# A minibinder against an Acidobacteriota DUF3365 domain

The binder covers a surface of the DUF3365 domain-containing protein made of a leucine-rich helical face, neighbouring proline-bearing loops and strands that carry arginines. It is a chain of 66 residues with three helices.

Target sequence: MPSARFASPLLLLLFPAVAAPPPPEDPLPAARAAVASFQQKLQAELLAGLKSAGPPAAIEVCRTKAPEIAAATSHETGFRVGRTAAKLRNPANAPDGWERAALEELGARLAKGEDPASLETSEVVERDGKKVFRYARAIRTAEPCLSCHGATVSPEVAGRLRELYPKDEATGFAVGSLRGIFTVTKPLS

Starting binder: QKKSRKYRELMAKARKFLTDEELEQFREFMDQLRKAMGYDNDEDFYNDENEELRIAAMIGFMAMLQ

Predicted complex (target, then binder):
Amino acid sequence: MPSARFASPLLLLLFPAVAAPPPPEDPLPAARAAVASFQQKLQAELLAGLKSAGPPAAIEVCRTKAPEIAAATSHETGFRVGRTAAKLRNPANAPDGWERAALEELGARLAKGEDPASLETSEVVERDGKKVFRYARAIRTAEPCLSCHGATVSPEVAGRLRELYPKDEATGFAVGSLRGIFTVTKPLS
Amino acid sequence: QKKSRKYRELMAKARKFLTDEELEQFREFMDQLRKAMGYDNDEDFYNDENEELRIAAMIGFMAMLQ
């Protein structure tokens, strides 16, 4: 047995630290990419609608195609990818407990003036001995320039915009506030 | 690539509501729309005839962020 006790404690500390590689794969970059893929697919549908049917039809594409795109993105990435919000009319789309907490956290950070481009949160949670990676990215309320577009767009397009962006901004969504989250779930085990 | 006055005016409108990253994504989206509509250059797309289409594209892009 080597009598160099000074070397043994140092070697033990070095070996566990050096021999303990980081987790094989950090899921965070992949979760960010899954959200980007979902957004890119939505953009492709908007592009196709604008090309084929012009201004009025394109505005509705995101409302009617999003579930199919979420499913396609989930299939391609191996993650569960979607969107949710604190106020939904369909209870089947309501946020779960983790998502409600993420909505509260991101909303508070946005209200404190954090950079909207950095508003995300993630966590490895454990349920019944199984680890799950959870990720959320804020969706901000953006105001289209309704006063500007009314002079530039037809009454038909202006009418469709009012349906998508109701005049009553007091429905709980102020410009720059949190509208919802993109949400990603991936089992790790 | 030269940027027309109408292009710059559209981007100035969009910048009021978008982060720098979102605005870059919007620029890329508008380039894709121009190409999909069959225009090889900005001058043929950023004209008076296409203004309603470009405004609808900006508003539709913003709706996707929500």
């Amino acid at each position: 047995m080597p009598s160099a006790r000074f070397a043994s404690p140092l070697l033990l500390l070095l070996f566990p630290a050096v021999a303990a590689p980081p987790p094989p794969e950090d899921p965070l970059p992949a979760a960010r990419a899954a959200v980007a893929s979902f957004q890119q697919k939505l953009q492709a549908e908007l592009l196709a609608g604008l090309k084929s049917a012009g201004p009025p039809a394109a505005i509705e594409v995101c409302r009617t195609k999003a579930p199919e795109i979420a499913a396609a993105t989930s299939h391609e990435t191996g993650f569960r990818v979607g969107r949710t919000a604190a106020k939904l009319r369909n209870p089947a789309n309501a946020p779960d407990g983790w998502e409600r907490a993420a909505l509260e956290e991101l909303g508070a950070r946005l209200a404190k003036g954090e950079d909207p481009a950095s508003l995300e949160t993630s966590e490895v949670v454990e349920r019944d001995g199984k680890k799950v990676f959870r990720y959320a990215r804020a969706i901000r309320t953006a105001e289209p320039c309704l006063s500007c577009h009314g002079a530039t767009v037809s009454p038909e397009v202006a009418g469709r915009l009012r349906e998508l962006y109701p005049k009553d901004e007091a429905t709980g969504f102020a410009v720059g506030s949190l509208r919802g989250i993109f949400t990603v779930t991936k089992p790790l085990s | 690539q030269k940027k027309s006055r109408k292009y710059r005016e559209l981007m100035a409108k969009a910048r009021k509501f978008l982060t720098d990253e979102e605005l870059e994504q919007f620029r890329e989206f508008m380039d894709q729309l121009r190409k999909a509509m069959g225009y090889d250059n900005d001058e043929d797309f950023y004209n008076d005839e296409n203004e309603e289409l470009r405004i609808a594209a900006m508003i539709g892009f913003m709706a996707m962020l929500q």

All structures and outcomes here come from computer prediction, and none has been tested experimentally. Each design changes the reference, meaning the best binder so far.

## Helix 3 and the loop after helix 1

The first design combines T19L, L53M and I59L. Binder Thr19, in the loop, touches target Pro116. In helix 3, Leu53 rests on target Leu50 and Pro55, and Ile59 on target Pro144 and Leu161.

It is superior by the score and becomes the reference. Leu19 extends to target Ala117 and Arg140, Met53 keeps the same partners, and Leu59 adds a backbone hydrogen bond to target Tyr165. Broader nonpolar contact may help, but no single change can be credited.

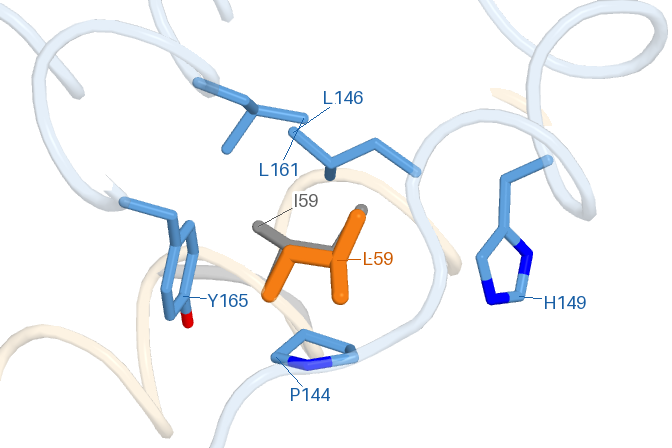
I59L near target Pro144, Leu161 and Tyr165, with the old side chain gray, the new one orange and target residues blue. Only one of the repeated predictions is pictured each time, with dashes for its possible hydrogen bonds; the description keeps to bonds found in a majority of the models.

Next come E22Q, A56P and L59F. Binder Glu22 forms a salt bridge with target Arg140, Ala56 sits against target Pro55, and Leu59 holds the contacts just described. By the score, the result is far inferior, with no reliable placement on the target. Glutamine removes the charge, proline disrupts helices and phenylalanine needs more room, so any could be responsible.

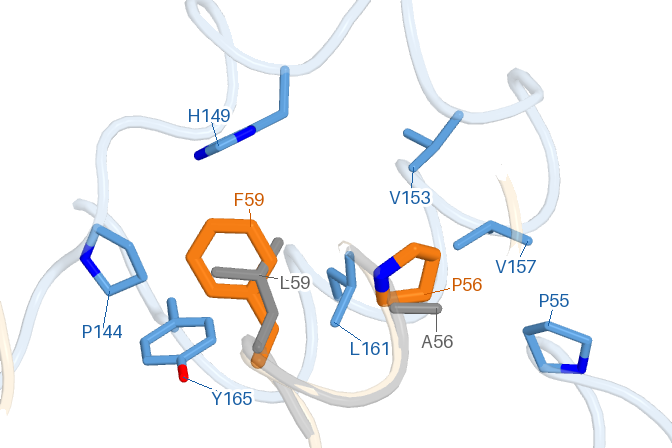
L59F and A56P overlaid on the reference, near target Pro55, Pro144 and Leu161.

## The C-terminal end of the binder

L33V, L65S and Q66E are made together. Binder Leu33 lies on target Leu47 and Leu50, and Leu65 grazes target Gln39, Gln43, Ile139 and Phe182. Gln66 touches target Ile139 and Tyr165 and hydrogen-bonds with target Arg83, Ala142 and Arg179.

This design is greatly inferior, and its position is uncertain. Shortening both leucines may cost hydrophobic contact, while glutamate lacks glutamine's hydrogen-bond donor.

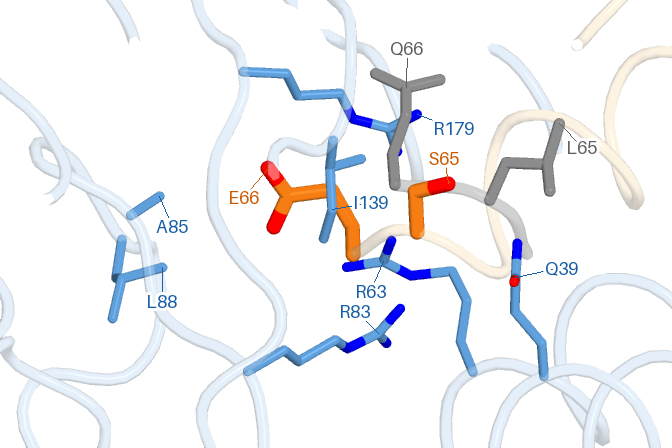
Q66E and L65S with target Gln39, Arg83, Ile139 and Arg179.

Another design carries E51I, F61W and M62L, where the binder's original residues touch target Thr152, Gln43 and Pro144, respectively. The score marks it as much inferior, and no dependable complex emerges. Lost charge, a larger ring and a less flexible side chain are all possible causes.

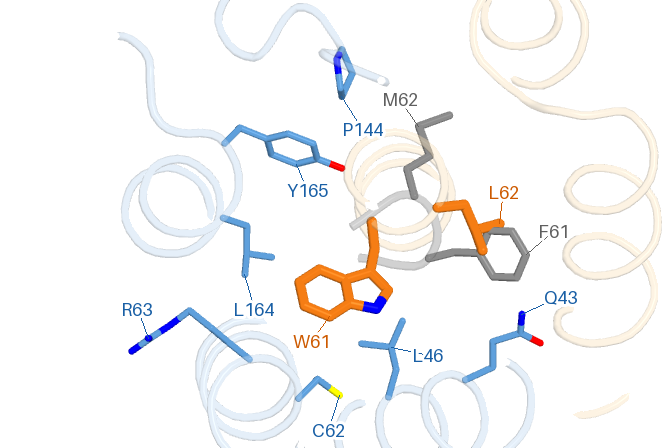
F61W and M62L overlaid on the reference, near target Gln43 and Pro144.

M53L restores the starting residue beside target Leu50 and Pro55, here joined by G60M and M64V. Binder Gly60 lies just within reach of target Leu46 and Leu161, and Met64 contacts target Leu42, Leu46 and Cys62.

The combination is inferior by a wide margin and cannot be placed with confidence. Since the starting binder accommodates Leu53, crowding at position 60 or lost reach at 64 seems likelier.

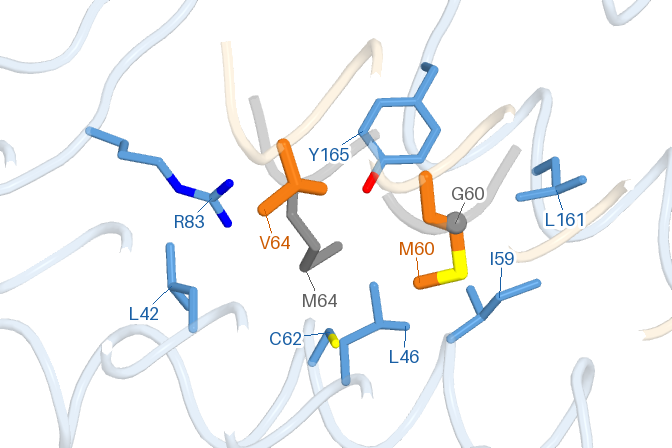
M64V and G60M among target Leu42, Leu46, Cys62 and Leu161.

## Around target Arg140 and Ser154

L18E alters a single loop residue that only brushes target Arg140. The design is far inferior by the score, with no trustworthy binding position, despite offering an acid to the arginine. So light a contact does not explain this; the leucine may support the binder's own fold.

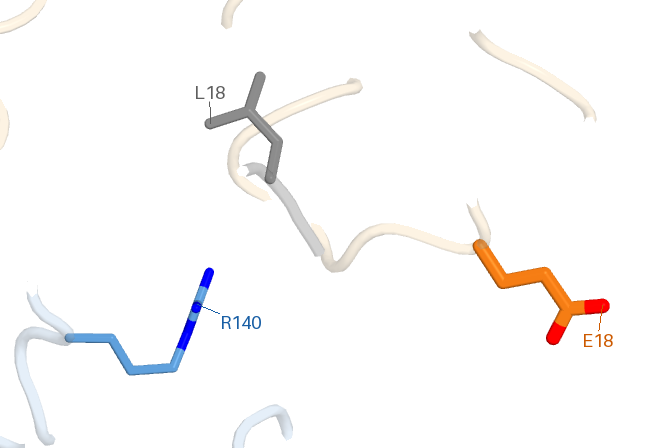
L18E overlaid on the reference, beside target Arg140.

The same leucine changes in L18N, alongside E52V and M53L. Binder Glu52 touches target Val153 and hydrogen-bonds to both the backbone and side chain of target Ser154, while Met53 covers target Leu50 and Pro55. The outcome is strongly inferior, without a well-defined complex. Valine's side chain cannot form those bonds, though a polar residue at 18 might be damaging enough alone.

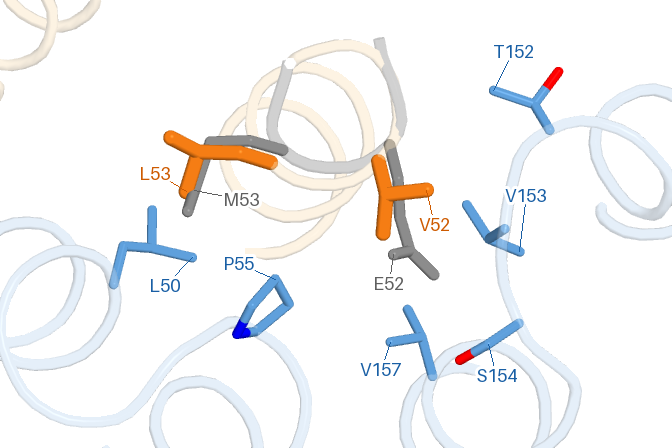
E52V and M53L overlaid on the reference, near target Leu50, Pro55 and Ser154.

R27E, E52K and M53L pair two charge reversals with the return to leucine. Binder Arg27 has no lasting target contact, whereas Glu52 and Met53 engage target Ser154 and Leu50, among others.

By the score, this design is far inferior. Glu27 stays clear of the target and Leu53 keeps its partners, but Lys52 only grazes target Pro55 and Thr152. Helix 3 also loses contacts with target Thr152, Pro144 and Tyr165, suggesting that the Ser154 bonds help seat it.

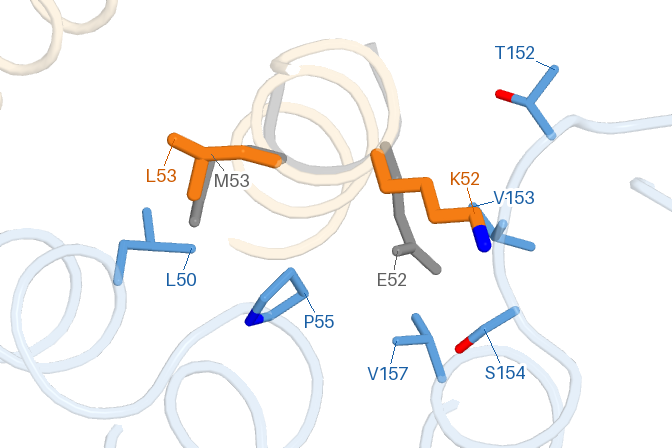
E52K and M53L with target Leu50, Pro55, Thr152 and Ser154.

L33A, E52L and Q66E affect three separate sites: the binder's contacts with target Leu47 and Leu50, its bonds to target Ser154, and its tail near target Arg83 and Arg179. The resulting binder is heavily inferior and finds no convincing placement. Lost packing and lost hydrogen bonds could both contribute.

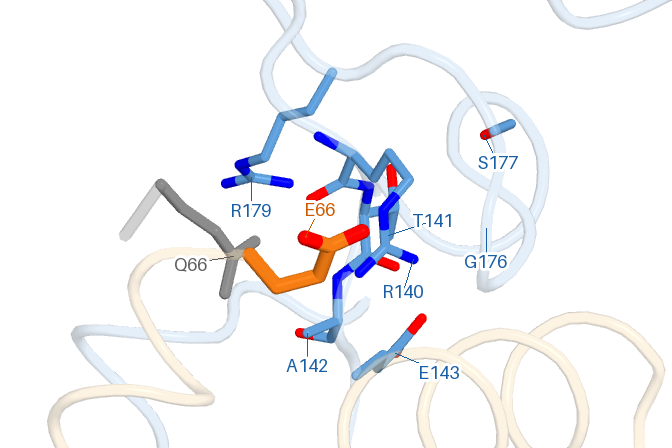
Q66E overlaid on the reference, near target Ala142 and Arg179.

The next changes are L19I, A36E and A57F. Binder Leu19 spans target Pro116, Ala117 and Arg140, Ala36 touches target Lys51, and Ala57 lies loosely against target Leu46 and Leu50. The score rates the design far inferior, and its binding position is unresolved. Phenylalanine may be too bulky at 57, but the other changes cannot be excluded.

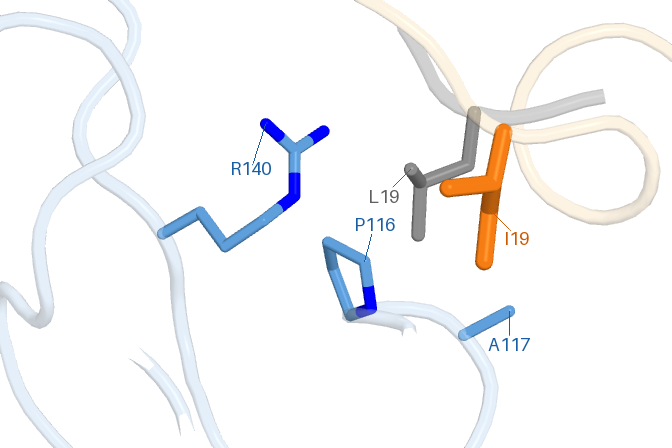
L19I overlaid on the reference, beside target Pro116, Ala117 and Arg140.

## Helix 2 and the N-terminus

M37L comes with N41D and R54Q. Binder Met37 skims target Leu50 and Lys51, and neither Asn41 nor Arg54 consistently touches the target.

This design is superior, and all three changes pass into the reference. Leu37 settles against target Lys51, Asp41 and Gln54 still make no regular contact, and binder Gln66 loses its hydrogen bond to target Arg179. Firmer packing or the more negative overall charge could explain the gain.

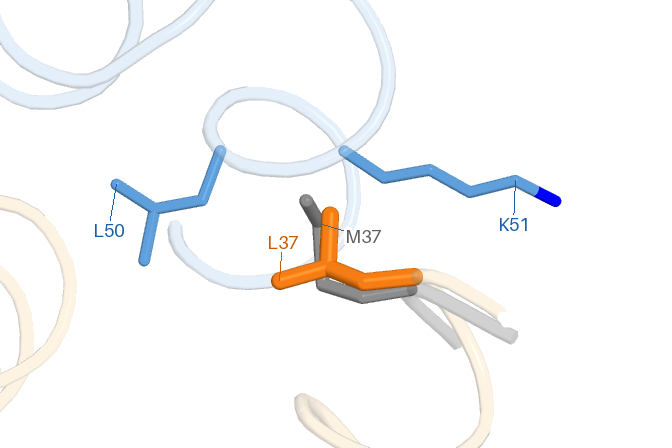
M37L beside target Leu50 and Lys51.

F29L replaces a binder ring that spreads across target Gln43, Leu46, Leu47 and Leu50. On its own, it makes the design far inferior by the score. Leu29 reaches only target Gln43 and Leu47, and helix 3 gains contacts with target Pro55 and His149 while losing others with Thr152, Gln43 and Leu164. The ring's breadth probably fills this hydrophobic patch and steadies the neighbouring helix.

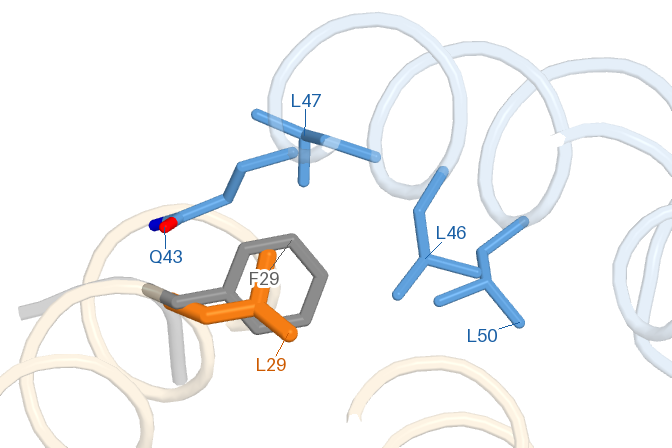
F29L against target Gln43, Leu46, Leu47 and Leu50.

Q1S changes the binder's first residue, which has no persistent target contact. The two designs are about level by the score, so the reference keeps Gln1. Serine also stays away from the target, as expected of a free end.

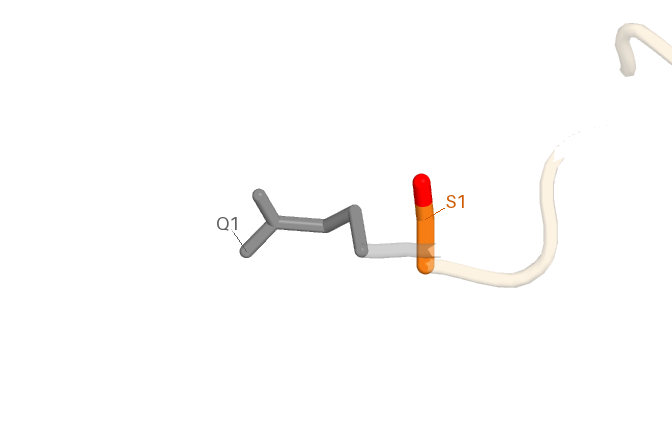
Q1S, with no target residue close enough to be drawn.

## Along helix 3

E51S shortens the binder glutamate that rests on target Thr152. The design proves far inferior and has no reliable position on the target. Serine gives up reach, charge and helical preference, any of which might matter; the earlier isoleucine would be a poor match for glutamate too.

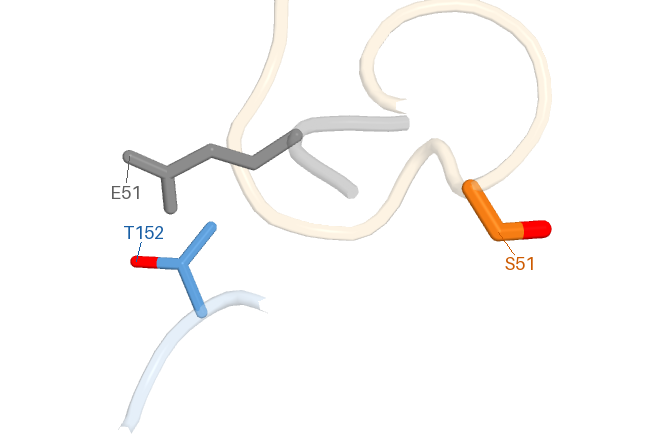
E51S overlaid on the reference, beside target Thr152.

M58Q exchanges a binder methionine in faint contact with target His149 for a polar residue of similar size. By the score it is superior, and the reference now includes it. Gln58 has no sustained target contact. Binder Glu52 gains target Val157, while contacts from binder Lys13, Ala63 and Gln66 to target His149, Tyr165 and Ala142, respectively, are lost. The contacts do not explain the gain, though glutamine may suit a partly exposed site.

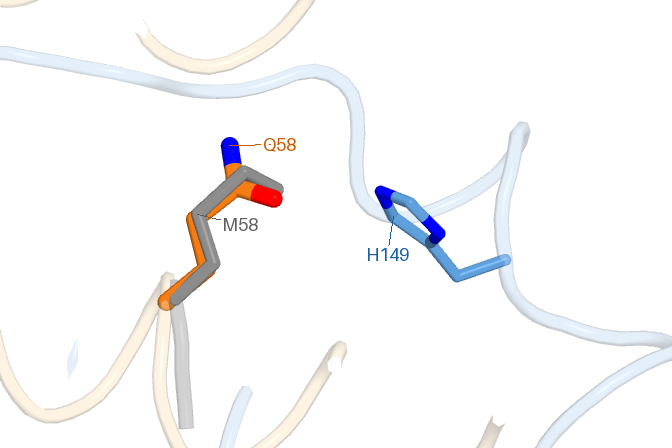
M58Q near target His149.

L37F, M53I and A56L are then combined. Binder Leu37 touches target Lys51, Met53 meets target Leu50 and Pro55, and Ala56 also lies against that proline. The design is inferior by a large margin, with no credible placement. Added bulk and branching may overcrowd this area.

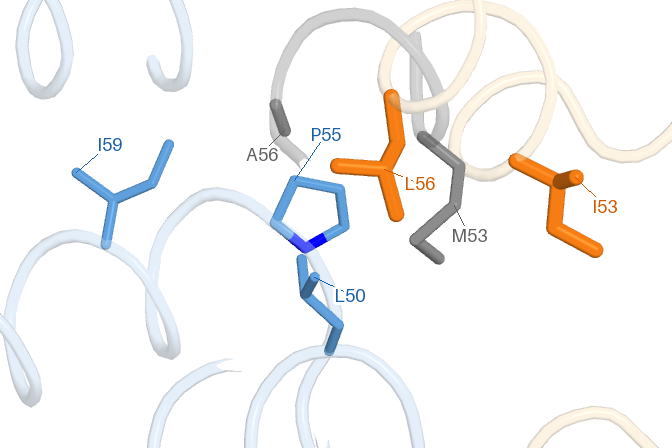
A56L and M53I overlaid on the reference, near target Leu50, Pro55 and Ile59.

K13F, E52P and G60A make up another design. Binder Lys13 scarcely reaches target His149, Glu52 bonds to target Ser154 between Val153 and Val157, and Gly60 only approaches target Leu46 and Leu164.

The score finds it far inferior. Phe13 gains target Cys148 and His149, and Ala60 gains target Leu46 and Ile59, but Pro52 merely brushes target Thr152. Binder Phe17, Glu51 and Ile55 also lose contacts. The new packing apparently cannot offset losing the Ser154 bonds and placing proline in a helix.

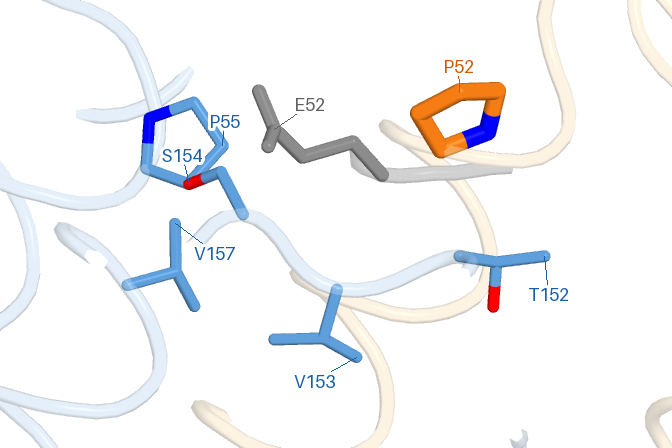
E52P with target Thr152, Val153, Ser154 and Val157.

## The whole interface

The best design carries T19L, M37L, N41D, L53M, R54Q, M58Q and I59L. It is far superior to the start by the score, and its interface is predicted with confidence.

Final binder: QKKSRKYRELMAKARKFLLDEELEQFREFMDQLRKALGYDDDEDFYNDENEEMQIAAQLGFMAMLQ

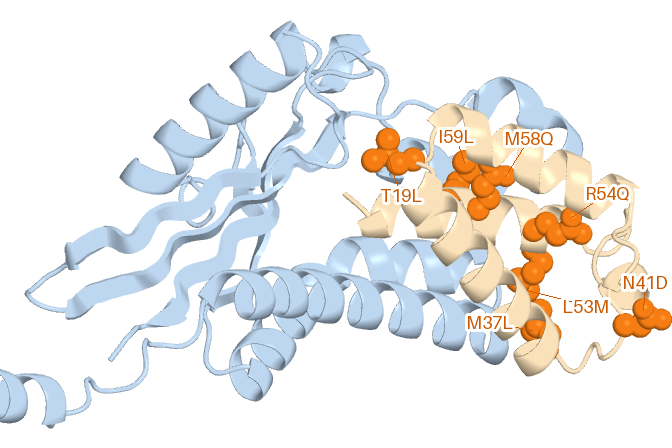
The final complex, with the target pale blue, the binder pale orange and side chains that differ from the start as orange spheres.

The predictions favor broad hydrophobic cover of the target's helical face. Binder Phe29 supplies a large ring over target Gln43, Leu46 and Leu47, supported by Leu33 and Met53 on target Leu50, Leu37 on target Lys51 and Met64 on target Leu42 and Cys62. Binder Leu19 covers the target's Pro116 loop, and Leu59 lies on target Pro144 and Leu161.

Around this core, the predictions favor binder glutamates at 22 for target Arg140, at 51 for target Thr152 and at 52 for target Ser154, with glutamine at 58 and 66. Single changes support Phe29, Glu51, Gln58 and Leu18; the other preferences rest on modelled contacts and combined changes.

The clearest things to avoid are shrinking Phe29, shortening Glu51 and making Leu18 polar. With less certainty, the predictions also disfavor replacing Glu52, putting proline in helix 3, or adding bulk at binder positions 56, 57 and 60.